# Reading a minibinder interface, mutation by mutation

The target is an inhibitor I9 domain-containing protein from Omphalotaceae.

Target sequence: MSNYIISFKDTATPEQIQEFQNEVTSGGGELKHTFKLNPGFSAKIQPQTLQAFKEKASLSDSIIASIEEDGVVTTQ

Starting binder: GEIEVQLFKSEEPGMIRVEAVDDGEAISFKLDLRKKYDKNGKPVLIIKMKVKNYKDKSKKEKKELKKLLKKAGRKAMKKMKNYYKNYKVIVEFN

Modelled complex:
């Protein structure tokens, strides 16, 4: 179970963000932090839940801006 | 208290996503990394801190946020030093 940051577009409502947070915990994940400056949260997310988030993010009307994994830092 | 910083792989090439937590307050921002060489061929790393909606914040909020960003940026750079040992590092706020 890996740590992720889920960032949302500015159009996302608190209720919509809460729905994603509920999916994390319902899937057996663990919420970590909710961010103050930009809509988003960090959480430990199970692979099945993560795949569902990725599928939702691919939709043209998605409120998800990015899904970013804790890991090795690289540059080009 | 002690600030907690964690680095995340950004979806954008050349950027790093950062989570910083200080006394229960959490923020997320990005570091935009650019590699250059000076006139003598020495590698230089330019790090631009990208904070969404920073310019829209009040003067008081910007002051408090700048303190937090300095703490978070310093610790994030400490974590990155193993990847950029031979670089002269310059940090910019946007």
């Amino acid at each position: 179970m890996s740590n992720y940051i889920i960032s949302f577009k500015d159009t996302a409502t608190p209720e919509q963000i809460q729905e994603f947070q509920n999916e994390v915990t319902s899937g057996g994940g663990e919420l970590k932090h909710t961010f103050k400056l930009n809509p988003g949260f960090s959480a430990k997310i199970q692979p099945q839940t993560l795949q569902a988030f990725k599928e939702k993010a691919s939709l043209s009307d998605s409120i998800i801006a990015s899904i970013e994994e804790d890991g090795v830092v690289t540059t080009q | 208290g002690e600030i907690e910083v964690q680095l995340f792989k950004s979806e954008e090439p050349g950027m790093i996503r950062v989570e910083a937590v200080d006394d229960g307050e959490a923020i997320s921002f990005k570091l935009d990394l650019r590699k250059k060489y000076d006139k003598n061929g020495k590698p230089v790393l330019i790090i631009k801190m990208k904070v969404k909606n920073y310019k829209d914040k009040s003067k008081k909020e910007k002051k408090e946020l700048k303190k937090l960003l300095k703490k978070a940026g310093r610790k994030a750079m400490k974590k990155m030093k193993n990847y950029y040992k031979n670089y002269k590092v310059i940090v910019e706020f946007n």

Every structure and every change in binding described here is a computed prediction, unconfirmed by measurement.

## The binder's first strand and its neighbors

Round 1. Does Glu11Thr/Ile16Phe help or harm the binder's binding?

Prediction: It harms it. In the parent, the best design so far, binder Glu11 rests against target Ser66 and Ile67 and hydrogen-bonds to Ile67 and Glu68, while binder Ile16 meets target Val73. The variant has no reliable placement on the target. Threonine may be too short, or phenylalanine too bulky, but the pair cannot tell us which.

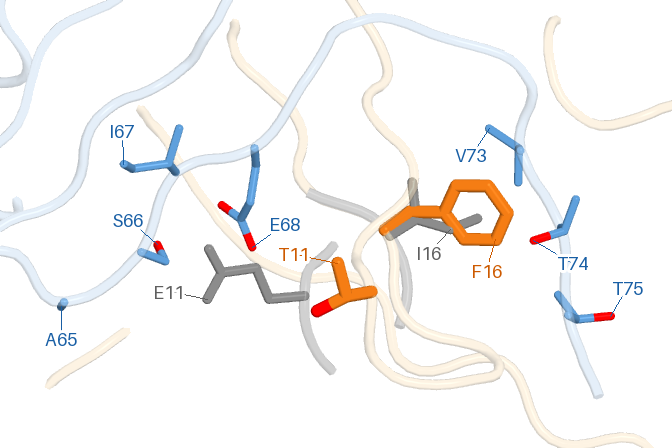
Glu11Thr/Ile16Phe laid onto the parent's pose near target Ser66, Ile67, Glu68 and Val73, with old side chains gray, new ones orange and target residues blue. Each close-up shows one of several predicted models, with close polar atoms joined by dashes; the description keeps to bonds found in a majority of the models.

Round 2. If the Phe8Leu variant were made, would it lose grip on the target?

Prediction: Yes, its grip would loosen. Binder Phe8, on the first strand, lies across target Asn3, Tyr4, Ile5, Glu69 and Asp70. With leucine, the docking becomes uncertain. Leucine is also hydrophobic, but probably covers less of this patch than a flat ring does.

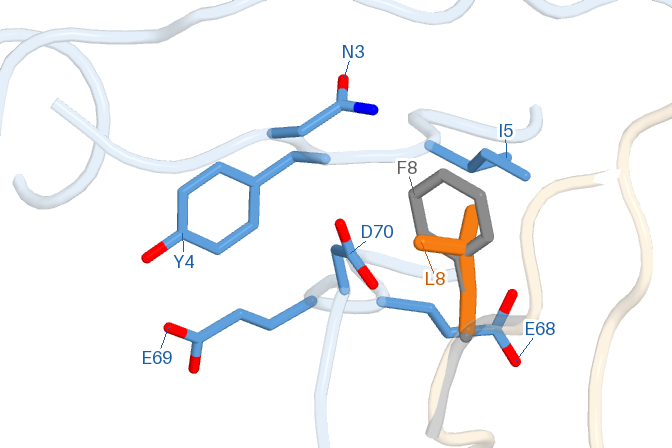
Phe8Leu laid onto the parent's pose beside target Asn3, Tyr4, Ile5, Glu69 and Asp70.

Round 3. Is this binder improved by Phe8Ile?

Prediction: It appears not; binding worsens. Isoleucine generally suits a strand, yet no dependable complex emerges. Its short, branched side chain presumably cannot span the same patch.

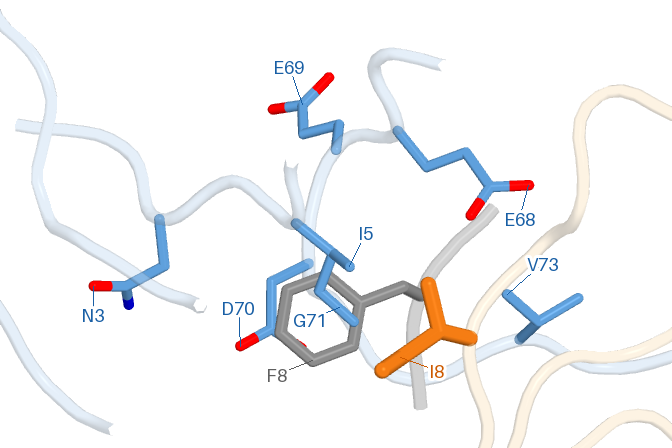
Phe8Ile near target Asn3, Ile5, Glu69 and Asp70.

Round 4. Is the Leu7Phe/Phe8Leu variant likely to gain or lose affinity?

Prediction: Likely to lose affinity. Binder Leu7 touches target Val73 in the parent, and the swapped pair leaves the binding position unresolved. Neighboring side chains on a strand point opposite ways, so a ring at 7 is unlikely to replace the one at 8.

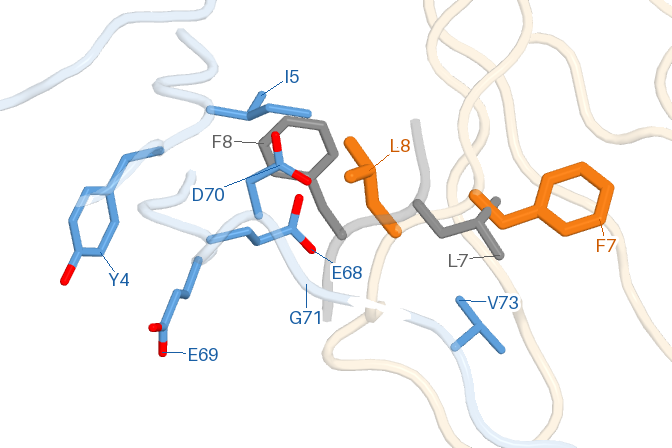
Leu7Phe/Phe8Leu beside target Ile5, Glu69, Asp70 and Val73.

## The binder's loops and the patch at target Ile5

Round 5. Does Leu33Met improve binding to the target?

Prediction: No, it is roughly neutral. Binder Leu33 sits in a loop against target Thr75, whereas the more flexible methionine makes no lasting contact. Elsewhere, binder Gln6 gains a hydrogen bond to target Lys32, and binder Glu11 loses its backbone bond to target Glu68. The leucine contact seems to contribute little, and the parent stays.

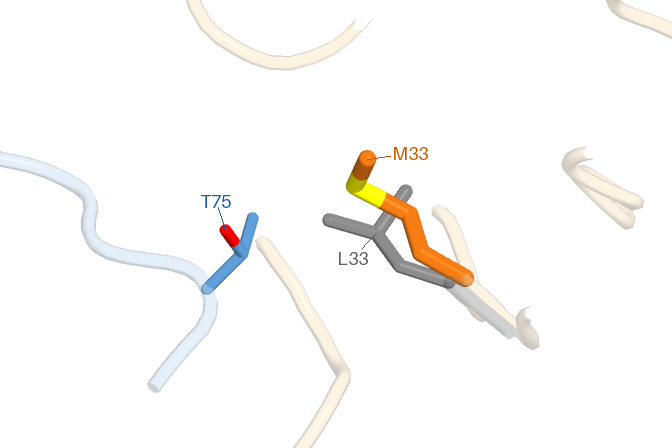
Leu33Met next to target Thr75.

Round 6. Plainly, does Phe8Trp help or harm binding?

Prediction: It harms it. Tryptophan keeps an aromatic face at binder position 8, but the variant cannot be placed with confidence. The patch around target Ile5 seems to select for size and shape, and the double ring may be too large.

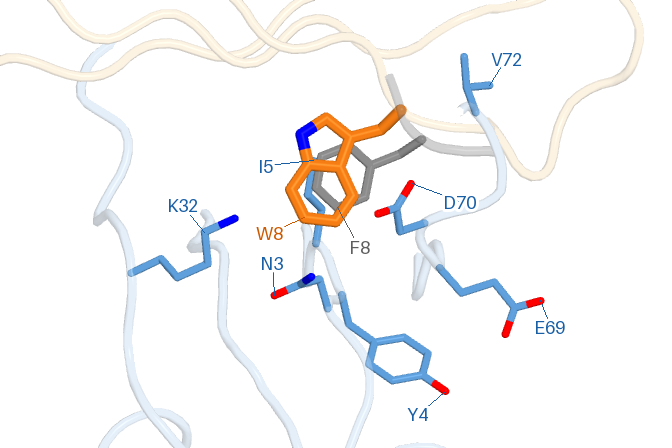
Phe8Trp near target Asn3, Tyr4, Ile5, Glu69 and Asp70.

Round 7. Would a Phe8Gln/Lys35Tyr variant lose its hold on the target?

Prediction: Yes, its hold would weaken. Binder Lys35, in a loop, only grazes target Thr75 and Gln76 in the parent, and the variant settles into no clear position. Trading the Phe8 ring for a polar amide is the likelier cause, though the tyrosine may contribute.

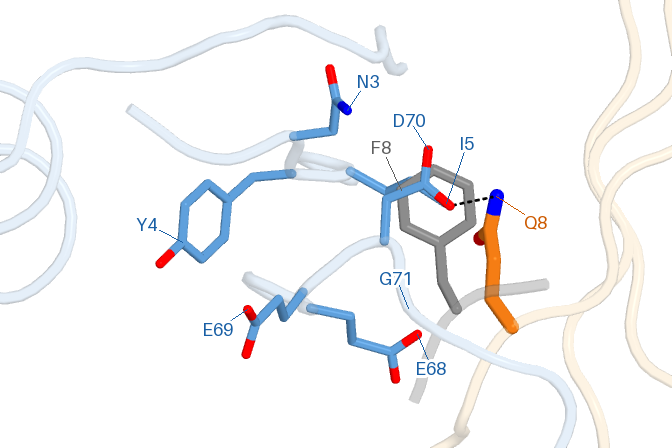
Phe8Gln near target Asn3, Tyr4, Ile5, Glu69 and Asp70.

Round 8. Is the binder improved by Lys52Ser?

Prediction: It appears not; little changes. Binder Lys52, in a loop, forms a salt bridge with target Asp10. Serine gives that up and just brushes target Leu37 and Asn38, while binder Leu7 loses touch with target Val73. Water competes for exposed charges, which may explain why the bridge is dispensable. The parent is kept.

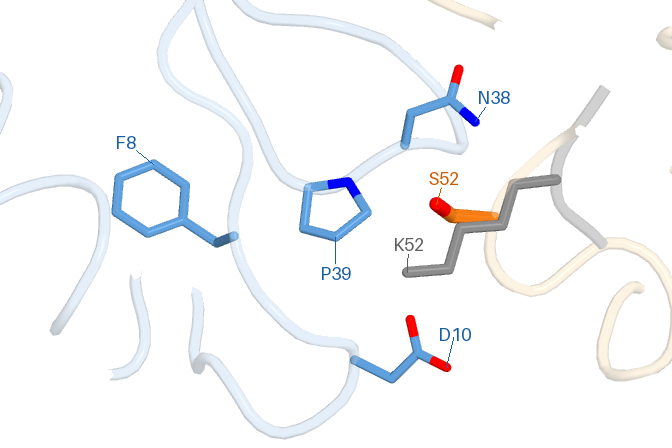
Lys52Ser near target Asp10, Asn38 and Pro39.

## The binder's sheet, facing target Phe35 and Glu69

Round 9. Should the Ser28Ala variant gain or lose affinity?

Prediction: It is likely to lose affinity. Binder Ser28, on the third strand, lies against target Phe35, and with alanine the fit becomes doubtful. Only a hydroxyl is removed, so that group may matter, although the parent's contacts do not show why.

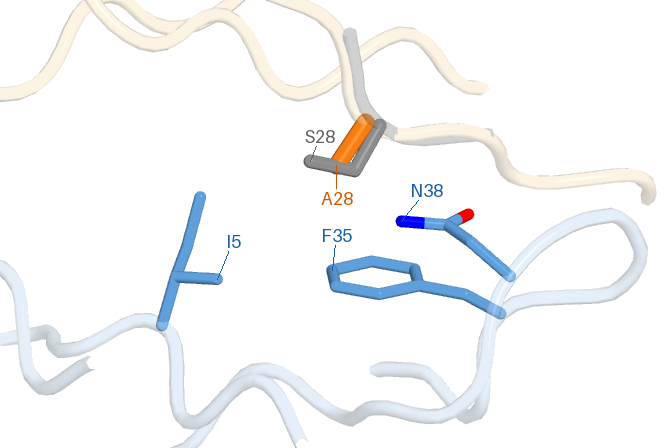
Ser28Ala beside target Phe35 and Asn38.

Round 10. Does Phe8Leu/Lys9His improve binding?

Prediction: No, it makes binding worse. Binder Lys9 pairs backbone to backbone with target Glu69 in the parent, a bond histidine could in principle keep. Still, no trustworthy arrangement is found. Phe8Leu is unfavorable alone, so all we learn of histidine is that it does not rescue it.

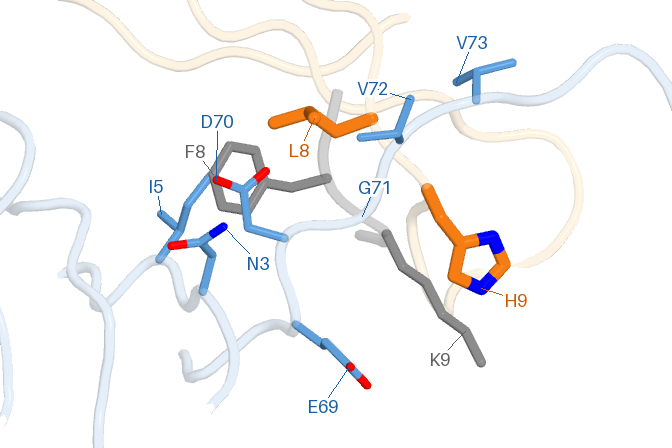
Phe8Leu/Lys9His near target Ile5, Glu69, Asp70 and Val72.

Round 11. Does Phe8Met help the binder or harm it?

Prediction: It harms it. Methionine is hydrophobic and can bend to fit, yet the docking is again unreliable. Together with the smaller and larger replacements, this suggests that the patch around target Ile5 favors a rigid, flat ring of phenylalanine's size.

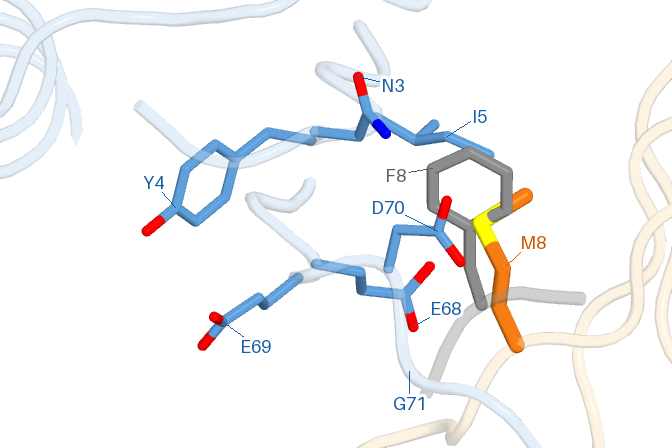
Phe8Met near target Asn3, Tyr4, Ile5, Glu69 and Asp70.

Round 12. If Glu19Tyr/Ser28Asp were made, would it lose grip?

Prediction: Yes, its grip would slacken. Binder Glu19, on the second strand, touches target Phe35 and hydrogen-bonds to target Ser42, and binder Ser28 meets the same ring. The variant has no well-defined bound position. Tyrosine may crowd the site, or aspartate may put a charge against a nonpolar surface.

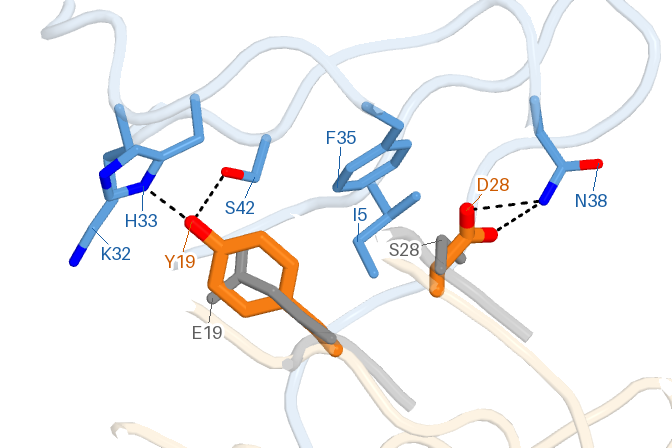
Glu19Tyr/Ser28Asp around target His33, Phe35, Asn38 and Ser42.

Round 13. Is this binder improved by Lys9Arg/Ala26Ser?

Prediction: It appears not; binding weakens. In the parent, binder Lys9 bonds through its backbone to target Glu69. Binder Ala26, on the third strand, nestles against target His33 and Phe35 and pairs with the backbone of target Lys36. The variant's placement is uncertain. A hydroxyl may be unwelcome where the methyl sat, but the arginine cannot be ruled out.

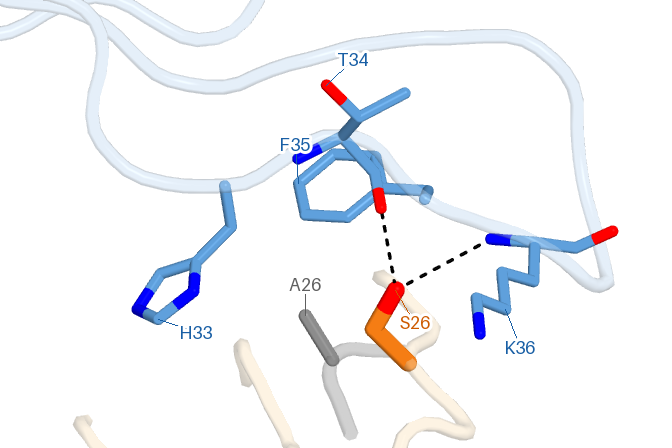
Ala26Ser beside target His33, Thr34, Phe35 and Lys36.

Round 14. Is Glu19Val/Glu25Arg likely to gain or lose affinity?

Prediction: Likely to lose affinity. Binder Glu25, on the third strand, lies along target Lys36 and forms a salt bridge with it, and no convincing complex emerges for the variant. Arginine would face a like charge, while valine at 19 cannot hydrogen-bond to target Ser42. Either mutation could be responsible.

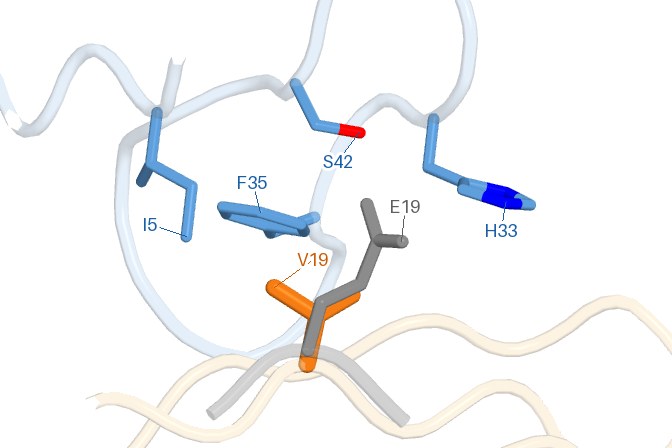
Glu19Val near target Ile5, His33, Phe35 and Ser42.

## The target's tail and the binder's middle strands

Round 15. Does Leu33Ile improve binding to the target?

Prediction: No, it is about neutral. Isoleucine keeps the binder loop's contact with target Thr75, though binder Leu7 loses its contact with target Val73. Hydrophobic side chains of this size seem interchangeable here, and the starting design remains the parent.

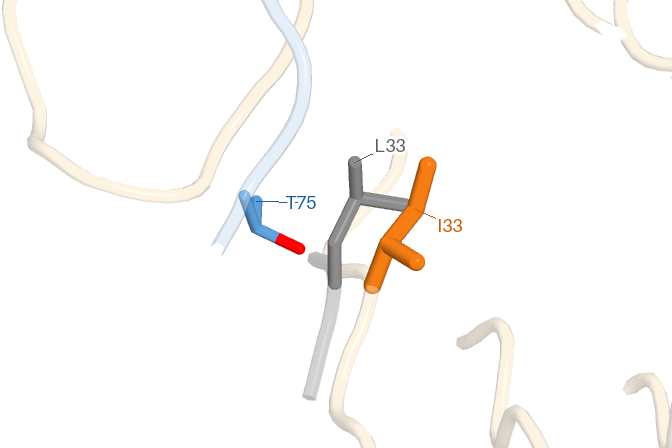
Leu33Ile next to target Thr75.

Round 16. Does Glu19Ser/Ser28Thr help or harm binding?

Prediction: It helps. Binder Ser19 still touches target Phe35, though the hydrogen bond to target Ser42 is gone. Binder Thr28 keeps its contact with Phe35 and adds a backbone hydrogen bond to target Asn38. Meanwhile, binder Gln6 no longer rests against target Asp70.

Serine removes bulk and charge beside the ring, and threonine retains a hydroxyl while favoring a strand conformation. Either could ease the fit, and neither is tested alone. Both mutations carry forward into the new parent.

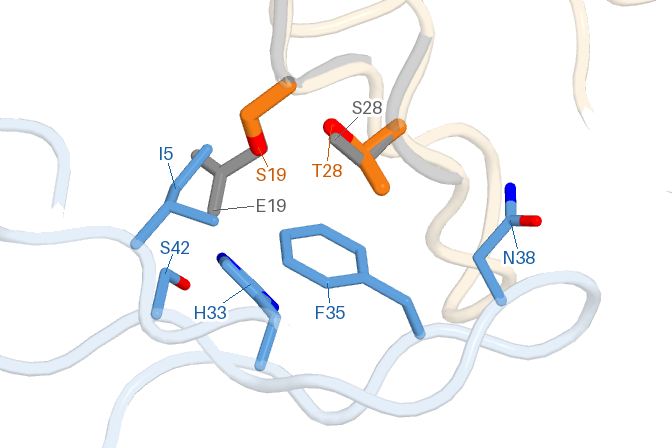
Glu19Ser/Ser28Thr around target Phe35, Asn38 and Ser42.

Round 17. If the Arg17Glu variant were made, would it lose grip on the target?

Prediction: Yes, its grip would loosen greatly. Binder Arg17, on the second strand, lies against target Ile5 and Glu68 and forms a salt bridge with Glu68. With glutamate, no reliable docking remains. The reversal probably turns attraction into repulsion and shortens the side chain covering Ile5, so the parent keeps its arginine.

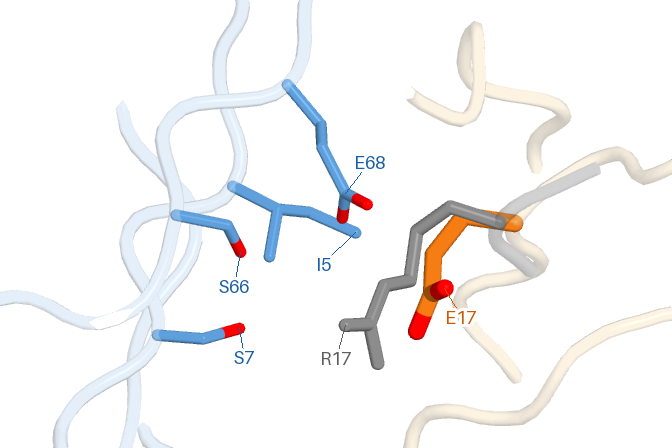
Arg17Glu near target Ile5, Ser7, Ser66 and Glu68.

Round 18. Is this binder improved by Leu33Ala?

Prediction: It appears so, and by a large margin. In the current parent, binder Leu33 has no persistent contact with the target. Ala33 forms a backbone-to-backbone hydrogen bond with target Gln76. Elsewhere, binder Glu11 gains contact with target Ile67, binder Met49 meets target Leu37, and binder Lys50 forms a salt bridge with target Asp10.

Methionine and isoleucine, tried on the earlier parent, preserve the bulk and change little. Removing that bulk may let the target's tail approach the loop's backbone. The mutation is kept.

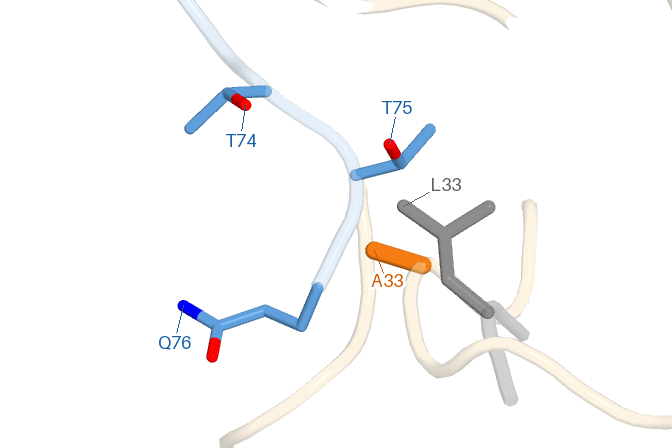
Leu33Ala beside target Thr74, Thr75 and Gln76.

## What this target wants from a binder

The best design carries Glu19Ser/Ser28Thr/Leu33Ala. It is predicted to bind far better than the starting design, with a confidently modelled interface.

Final binder: GEIEVQLFKSEEPGMIRVSAVDDGEAITFKLDARKKYDKNGKPVLIIKMKVKNYKDKSKKEKKELKKLLKKAGRKAMKKMKNYYKNYKVIVEFN

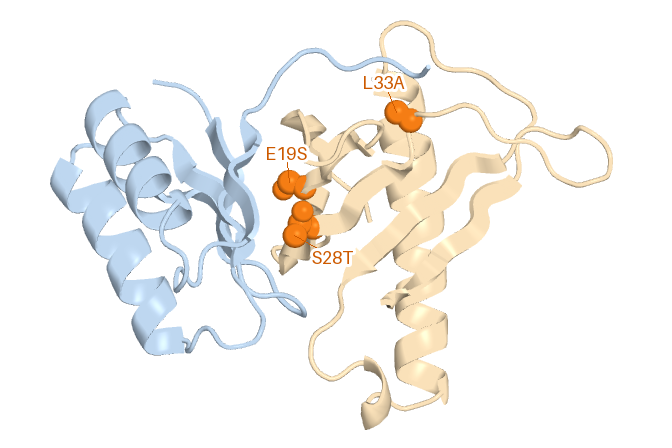
The whole final complex, with the target pale blue, the binder pale orange and the side chains that differ from the start as orange spheres.

The predictions favor phenylalanine at binder position 8, lying across the patch around target Ile5 and Asp70, and a long, positive side chain at 17, reaching target Glu68. Around target Phe35 they favor compact binder residues: Ala26, Ser19 and Thr28, the last two supported only as a pair. Binder Glu11, Ile16 and Glu25 are retained, though they are tested only in double mutants.

Backbone hydrogen bonds also carry the modelled interface, joining binder Lys9 to target Glu69, binder Ala26 to target Lys36, and binder Lys81 to target Val73. A small side chain at binder position 33 is favored, apparently because it permits another such bond to target Gln76. The salt bridge from binder Lys52 seems optional.

The predictions argue against aliphatic or oversized replacements for binder Phe8, a negative charge at 17, alanine at 28, and bulk at 33 where alanine will fit.